Q: What is the target?

A: It is an ANTAR domain-containing protein from Gammaproteobacteria incertae sedis. The site is mostly helical, with a short stretch of strand and adjoining loops.

Q: The target sequence is: MQRVMVIDESAEHTELLAEALHETGYEIAETLSKPEQLVEHVERLMPDVILVDMVSPDRKVLEEIKRMHSRVPRPVVMFAGKGDSETIGEAVSAGVHAYVVDGFDVRRLRPILDVATARFRETQALLDELAKTRSTLQERKVIERAKGLLMEKKGMGENEAHQALRKLAMDQGKNWLR

The starting design, a 72-residue minibinder, is: SELKREVRRKIREVSEKLEEKIAENEGDENRLVQLYQAQKVVKKLEKFVDGDADDEELEEVMKILEKLEAKI

The predicted pose of the binder on its target:
């Protein structure tokens, strides 16, 4: 059962959301009427997705979403009464993954949550792969610099320097000289 | 380097295409989210390239840009 945290400005739609989600394998774990301390609530509950239902998204909600992403990134769906391009752009910049204007179609709720989750996962995967590439290259740069120093300062040949670094890595339980 | 210039040129090309598509899709909320999400990724790639990226990192950035462009 996937768990939803709801931020609902008026609490008007919470019962409708609970009924719609029941058939889809989602349940509401908690409802907040205001966005304060969103990060602390998310850290405690670890919801699978966050749903924001507001007539007009305000700066405080977007700031709390942005702060959440710095510590515990989660998929976010926003339902709002209006959505010009600029407003949607600000929401996406803060970390919203799906934006729906003018009400709930309960039959489309599951696909909307799925799209938001997929967009979140795709972006995280791309950024994680880029970060992994950087980490691997930094390790190789350190090794190449160390080899260069051994060859230059200690008079070692390249093969001798390589074997010296390989021995050091084995003594430390590291395997970066494969 | 030539690869870094090529990647920056591609970033500029994709960014301009995204701005055009955003302007063309007013009223299509789902498409706008998709386009703005791609734009957010492109901006992160630009910051990454402006740092101390080497050729392997730059080639990875180019692959991501091509994936994003294909969805535009």

How do they meet?

A: The binder's second helix runs from target Ser85, Ile88, Val92, Tyr99 and Arg119 toward Leu127 and Leu130. Its third helix follows the target helix from Glu122 to Arg140. Every structure described here, and every gain, loss or neutral effect, is a computational estimate rather than a measurement.

Q: With the start as the working design, what does V33I do in the second helix?

A: It is computed to be strongly unfavorable and is dropped. Binder Val33 rests against target Val92 and Tyr99. Isoleucine keeps both and reaches Ala98, but binder Glu26 loses its hydrogen bond to target Ser85, and binder Tyr36 stops packing there. The extra methyl group may nudge the helix out of a snug fit.

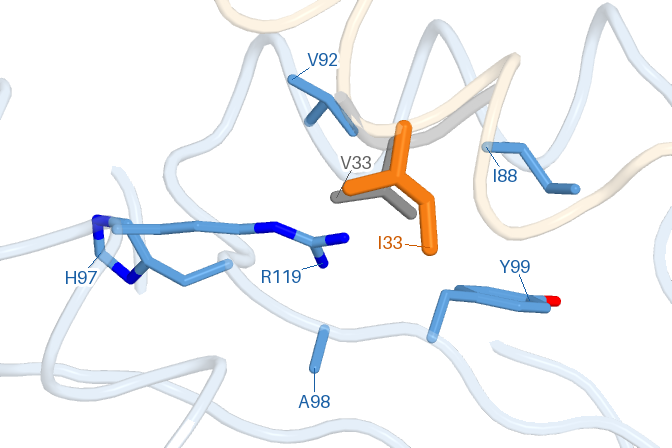
V33I is shown with the old side chain gray, the new one orange, and target residues including Val92, Ala98 and Tyr99 blue. Each close-up shows one of several predicted models, with close polar atoms joined by dashes; the description keeps to bonds found in a majority of the models.

Q: What about E26S, in the loop before that helix?

A: The computed effect is neutral, so Glu26 stays. The glutamate lies against target Ser85 and hydrogen-bonds to its backbone, whereas serine makes no lasting contact. That attachment appears dispensable.

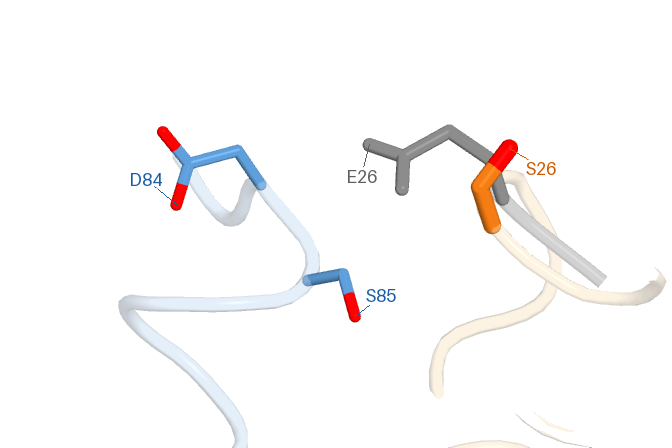
E26S is shown with target Asp84 and Ser85.

Q: How does Q37L fare in the second helix?

A: This edit is computed to be favorable and enters the working design. Binder Gln37 touches target Val92 and hydrogen-bonds to Thr123. Leucine gives up that bond, keeps Val92 and adds packing against Arg119. A nonpolar side chain probably suits the valine and the arginine's hydrocarbon stem better than an amide does.

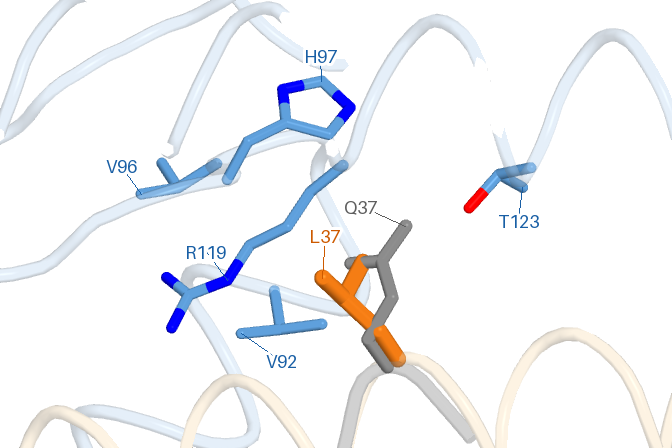
Q37L is shown with target Val92, Arg119 and Thr123.

Q: And Y36H/L37E/E57F, across the second and third helices?

A: The combination is computed to be strongly unfavorable and is discarded. Binder His36 keeps tyrosine's hydrogen bonds to target Ser85 but no longer packs against it. Glu37 trades contact with target Arg119 for a hydrogen bond to Thr123. Phe57 lies against target Thr133 and Arg134, without glutamate's salt bridge to the latter. Placing a charge beside target Val92 is a plausible cost, though no edit is isolated.

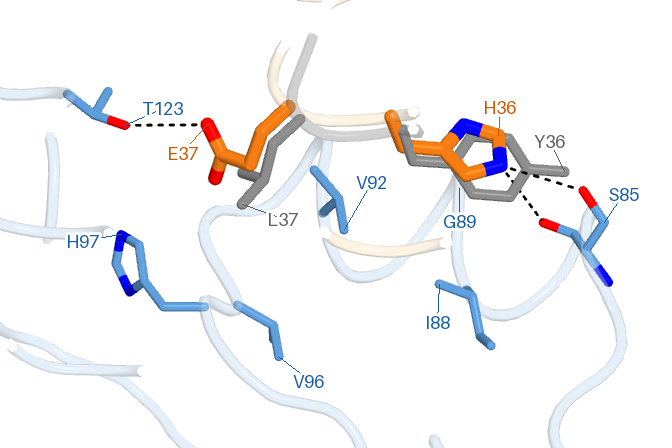
Y36H/L37E is shown with target Ser85, Ile88, Val92 and Thr123.

Q: What happens with N30F/K40I/E56D, in the same helices?

A: These are also computed to be strongly unfavorable, leaving the working design unchanged. Binder Phe30 meets target Val115 in place of asparagine's hydrogen bond to Arg119. Ile40 touches target Val92 but cannot make lysine's hydrogen bonds to the Val92 and Ser93 backbone. The shorter Asp56 loses the salt bridge to target Arg140. Lost polar contacts may explain the decline, but their shares are unknown.

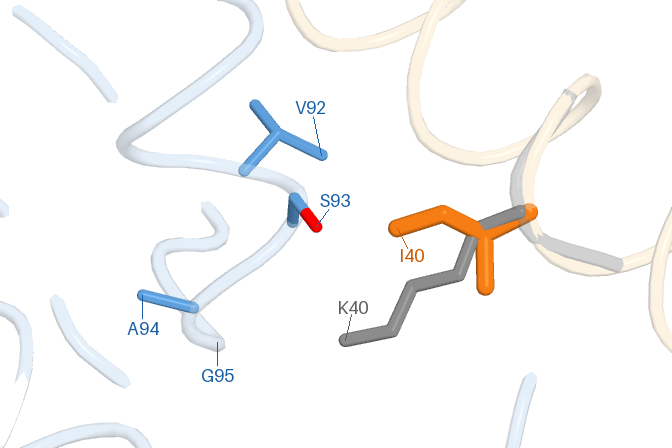
K40I is shown with target Val92, Ser93, Ala94 and Gly95.

Q: What of N30D/F48V in the second helix, joined by E60T in the third?

A: Together they are computed to be favorable, and all are carried forward. Binder Asp30 turns the hydrogen bond with target Arg119 into a salt bridge. Val48 keeps phenylalanine's contact with target Leu130 but not Arg134. Thr60 removes a negative charge beside target Glu129 and hydrogen-bonds to Thr133, while binder Lys63 and Lys67 now pair with that glutamate. Better charge matching is a likely reason for the group's gain.

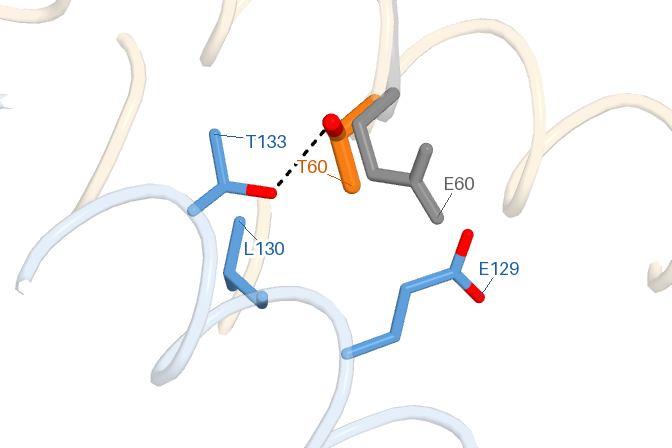
E60T is shown with target Glu129, Leu130 and Thr133.

Q: How does the second helix take E29A/Y36K/K40R?

A: The set is computed to be unfavorable and is not kept. Binder Ala29 only grazes target Ile88 and Val101, where glutamate packs. Lys36 retains tyrosine's packing but loses the bond to the backbone of target Ser85. Arg40 still bonds to the target's Val92 backbone and reaches its His69, while leaving Ser93. Thinner packing or a charge near nonpolar residues could be responsible.

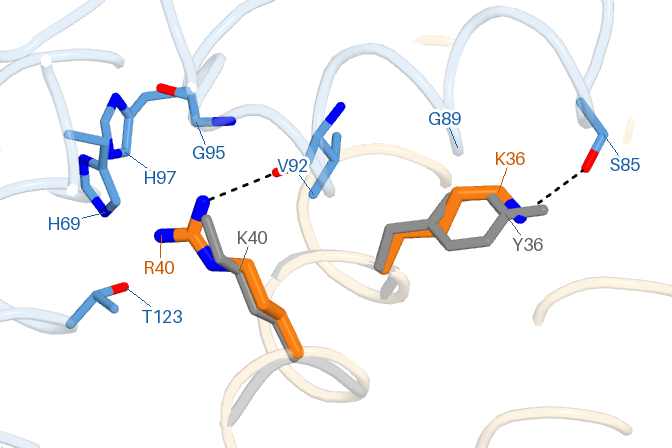
Y36K/K40R is shown with target His69, Ser85, Gly89 and Val92.

Q: What does E56Q do, early in the third helix?

A: It comes out neutral, and Glu56 remains. Glutamine rests on target Thr133 instead of pairing with Arg140, and the bridge from binder Lys63 to target Glu129 also disappears. Neither salt bridge seems essential, perhaps because water competes well for exposed charges.

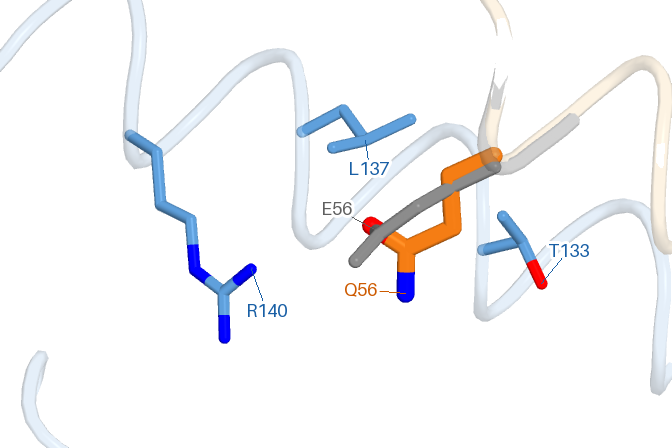
E56Q is shown with target Thr133, Leu137 and Arg140.

Q: And L32Q/D52Q/K67H, in the second helix, the following loop and the third helix?

A: The trial is computed to be neutral, so none is adopted. Binder Gln32 gains a hydrogen bond to target Ser85 but loses leucine's contact with Ile88. Gln52 gives up a faint touch on target Lys141. His67 exchanges the salt bridge to target Glu129 for a hydrogen bond to Glu122 and packing against Leu126. These trades may cancel, or each may matter little.

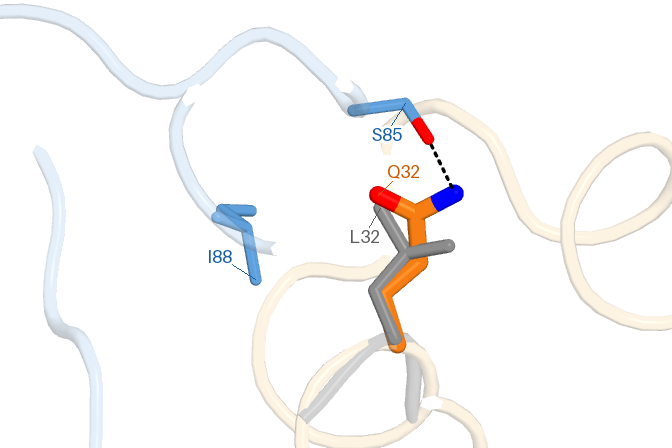
L32Q is shown with target Ser85 and Ile88.

Q: What comes of L45A/E46K/V49A, late in the second helix?

A: This set is computed to be favorable and joins the working design. Binder Ala45 sits against target Leu130, which leucine only brushes. Positions 46 and 49 have no stable target contact before or after. Binder Val41 gains target Leu126 and Leu127, and binder Lys44 gains target Leu130, although binder Glu57 and Thr60 lose some contacts. Smaller side chains may let the helix settle onto the target's leucines, but no single edit can take the credit.

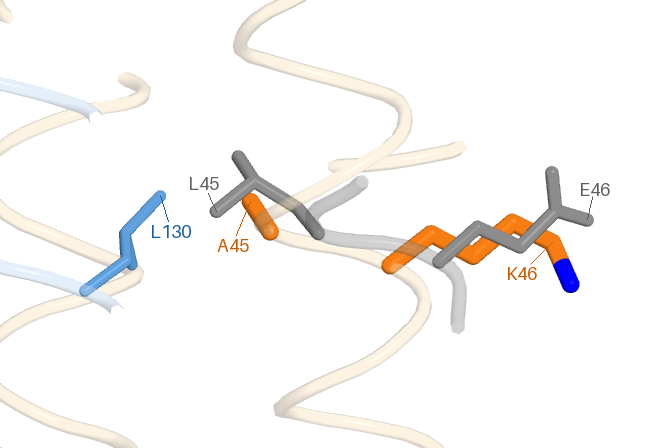
L45A/E46K is shown with target Leu130.

Q: What about D52T, in the loop after that helix?

A: No real change is computed, and Asp52 stays. Either side chain merely skims target Leu137, so there seems little to gain or lose.

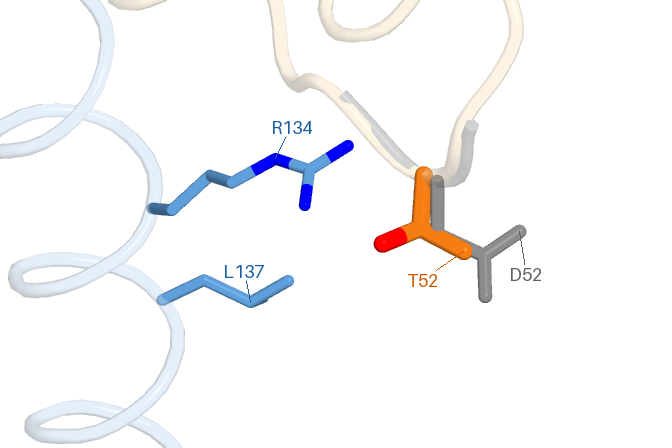
D52T is shown with target Arg134 and Leu137.

Q: And A53F/E56T/E57R, where that loop enters the third helix?

A: The computed result is neutral, and the working design stands. Binder Phe53 reaches target Thr133, which alanine does not. Thr56 loses the salt bridge to target Arg140, while Arg57 keeps target Thr133 and adds Thr136. This edge appears to tolerate quite different sizes and charges.

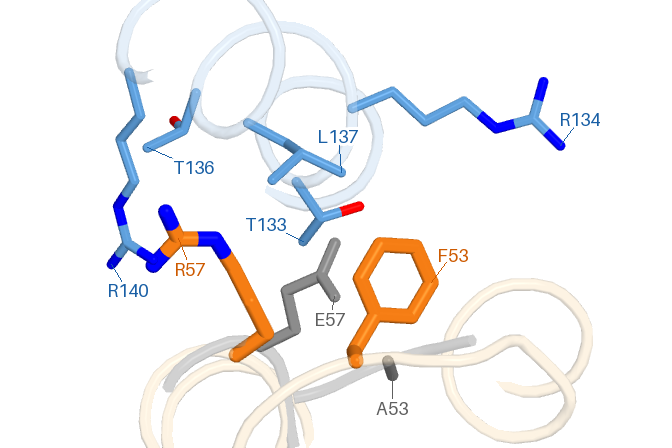
A53F/E57R is shown with target Thr133, Thr136 and Arg140.

Q: How does L32I/A45G/D52N do, in the second helix and the loop beyond?

A: It is computed to be neutral and is left aside. Binder Ile32 covers target Ser85 and Ile88 as leucine does. Gly45 hardly reaches target Leu130, and Asn52 leaves Leu137. Binder Tyr36 also loses target Ile88, and binder Asp54 its bridge to target Arg140. The tolerance of glycine suggests that alanine's own contact at position 45 is not crucial.

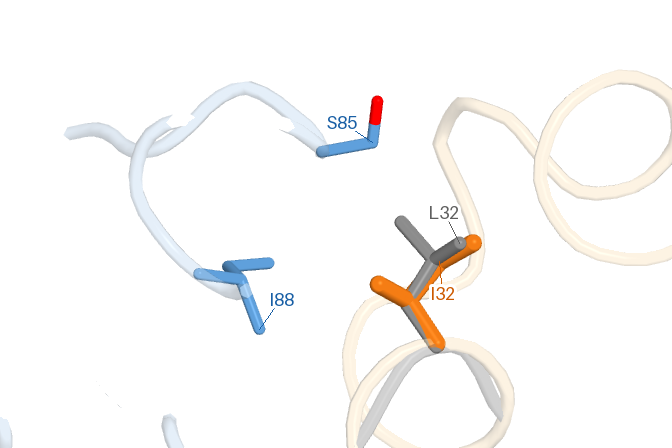
L32I is shown with target Ser85 and Ile88.

Q: What about E26N/V33L/L68R, spanning a loop and both contacting helices?

A: These edits are computed to be unfavorable and are dropped. Binder Asn26 lets go of target Ser85. Leu33 keeps valine's partners and adds target Arg119, while Arg68 pairs with target Glu122 and makes fuller contact with Leu126. Binder Val41 loses target Leu127. Since E26S is neutral and V33I costly, extra bulk at position 33 is the likeliest cause, though this trial cannot establish it.

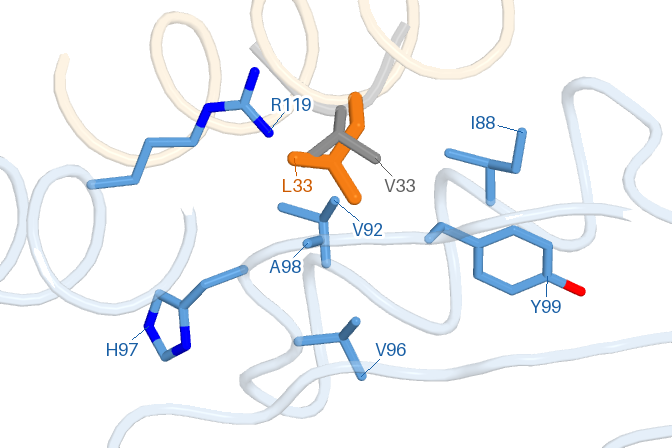
V33L is shown with target Val92, His97, Ala98, Tyr99 and Arg119.

Q: What does Y36G do in the second helix?

A: Its computed effect is neutral, and Tyr36 is retained. Tyrosine hydrogen-bonds to target Ser85 and covers Ile88, Gly89 and Val92, whereas glycine scarcely meets Val92. Binder Glu26 gains a hydrogen bond to target Ser85, but the contacts do not really explain why so large a deletion is tolerated. Losing tyrosine is therefore a doubtful explanation for the earlier setbacks involving this position.

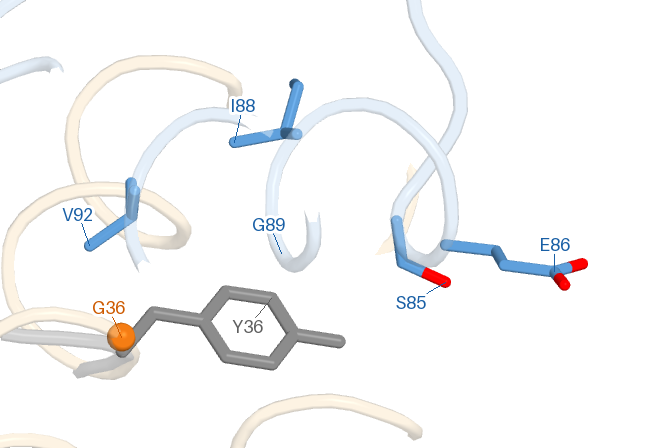
Y36G is shown with target Ser85, Ile88, Gly89 and Val92.

Q: And I64P, within the third helix?

A: Proline there is computed to be unfavorable, so Ile64 stays. Isoleucine spans target Leu126, Glu129 and Leu130, and proline keeps only Leu130. Binder Val48, Asp54 and Thr60 lose contacts too. Proline lacks the backbone hydrogen that a helix uses for bonding, so distortion probably adds to the lost packing.

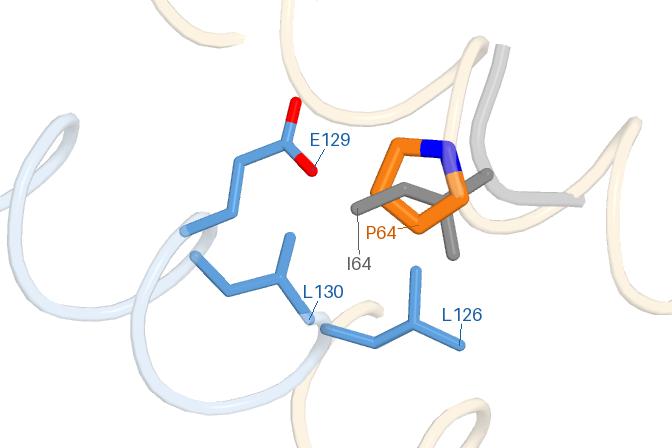
I64P is shown with target Leu126, Glu129 and Leu130.

Q: What about K47E, in the second helix?

A: The charge reversal is computed to be neutral and is not adopted. Binder Lys47 has no persistent target contact, and glutamate only grazes target Arg134, apparently too loosely for the opposite charges to help.

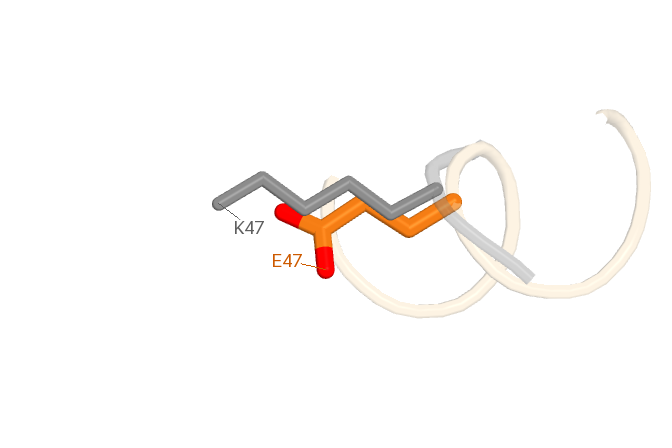
K47E is shown with no target residue near enough to be drawn.

Q: Which design comes out best overall?

A: The one carrying N30D/Q37L/L45A/E46K/F48V/V49A/E60T. It is computed to be far more favorable than the start, and its interface is predicted with confidence.

Its sequence is: SELKREVRRKIREVSEKLEEKIAENEGDEDRLVQLYLAQKVVKKAKKVADGDADDEELETVMKILEKLEAKI

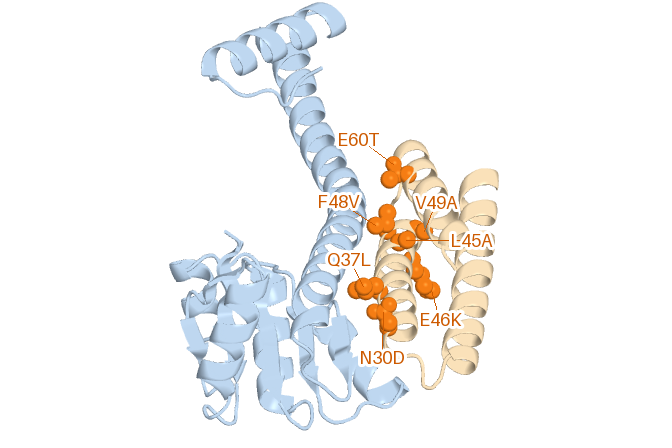
The whole final complex is shown with the target pale blue, the binder pale orange, and side chains that differ from the start as orange spheres.

Q: What does this target want from a binder?

A: The predictions favor closely fitted nonpolar side chains on two patches. Around target Val92, they favor valine at binder position 33 and leucine at 37, both supported by single edits. On target Leu126, Leu127 and Leu130, they favor binder Ile64 in an unbroken helix, alongside Val41, Lys44 and small residues at 45 and 48.

Among polar contacts, they favor aspartate at binder position 30 facing target Arg119, an uncharged residue at 60 beside target Glu129, and lysine at 40 reaching the backbone of target Val92. These preferences, like those for the small residues, rest on grouped edits.

Binder positions 26, 32, 47, 52 and 56 appear tolerant, and even 36 accepts glycine. The predictions argue against a larger side chain at 33, proline at 64 and, less certainly, a negative charge at 37.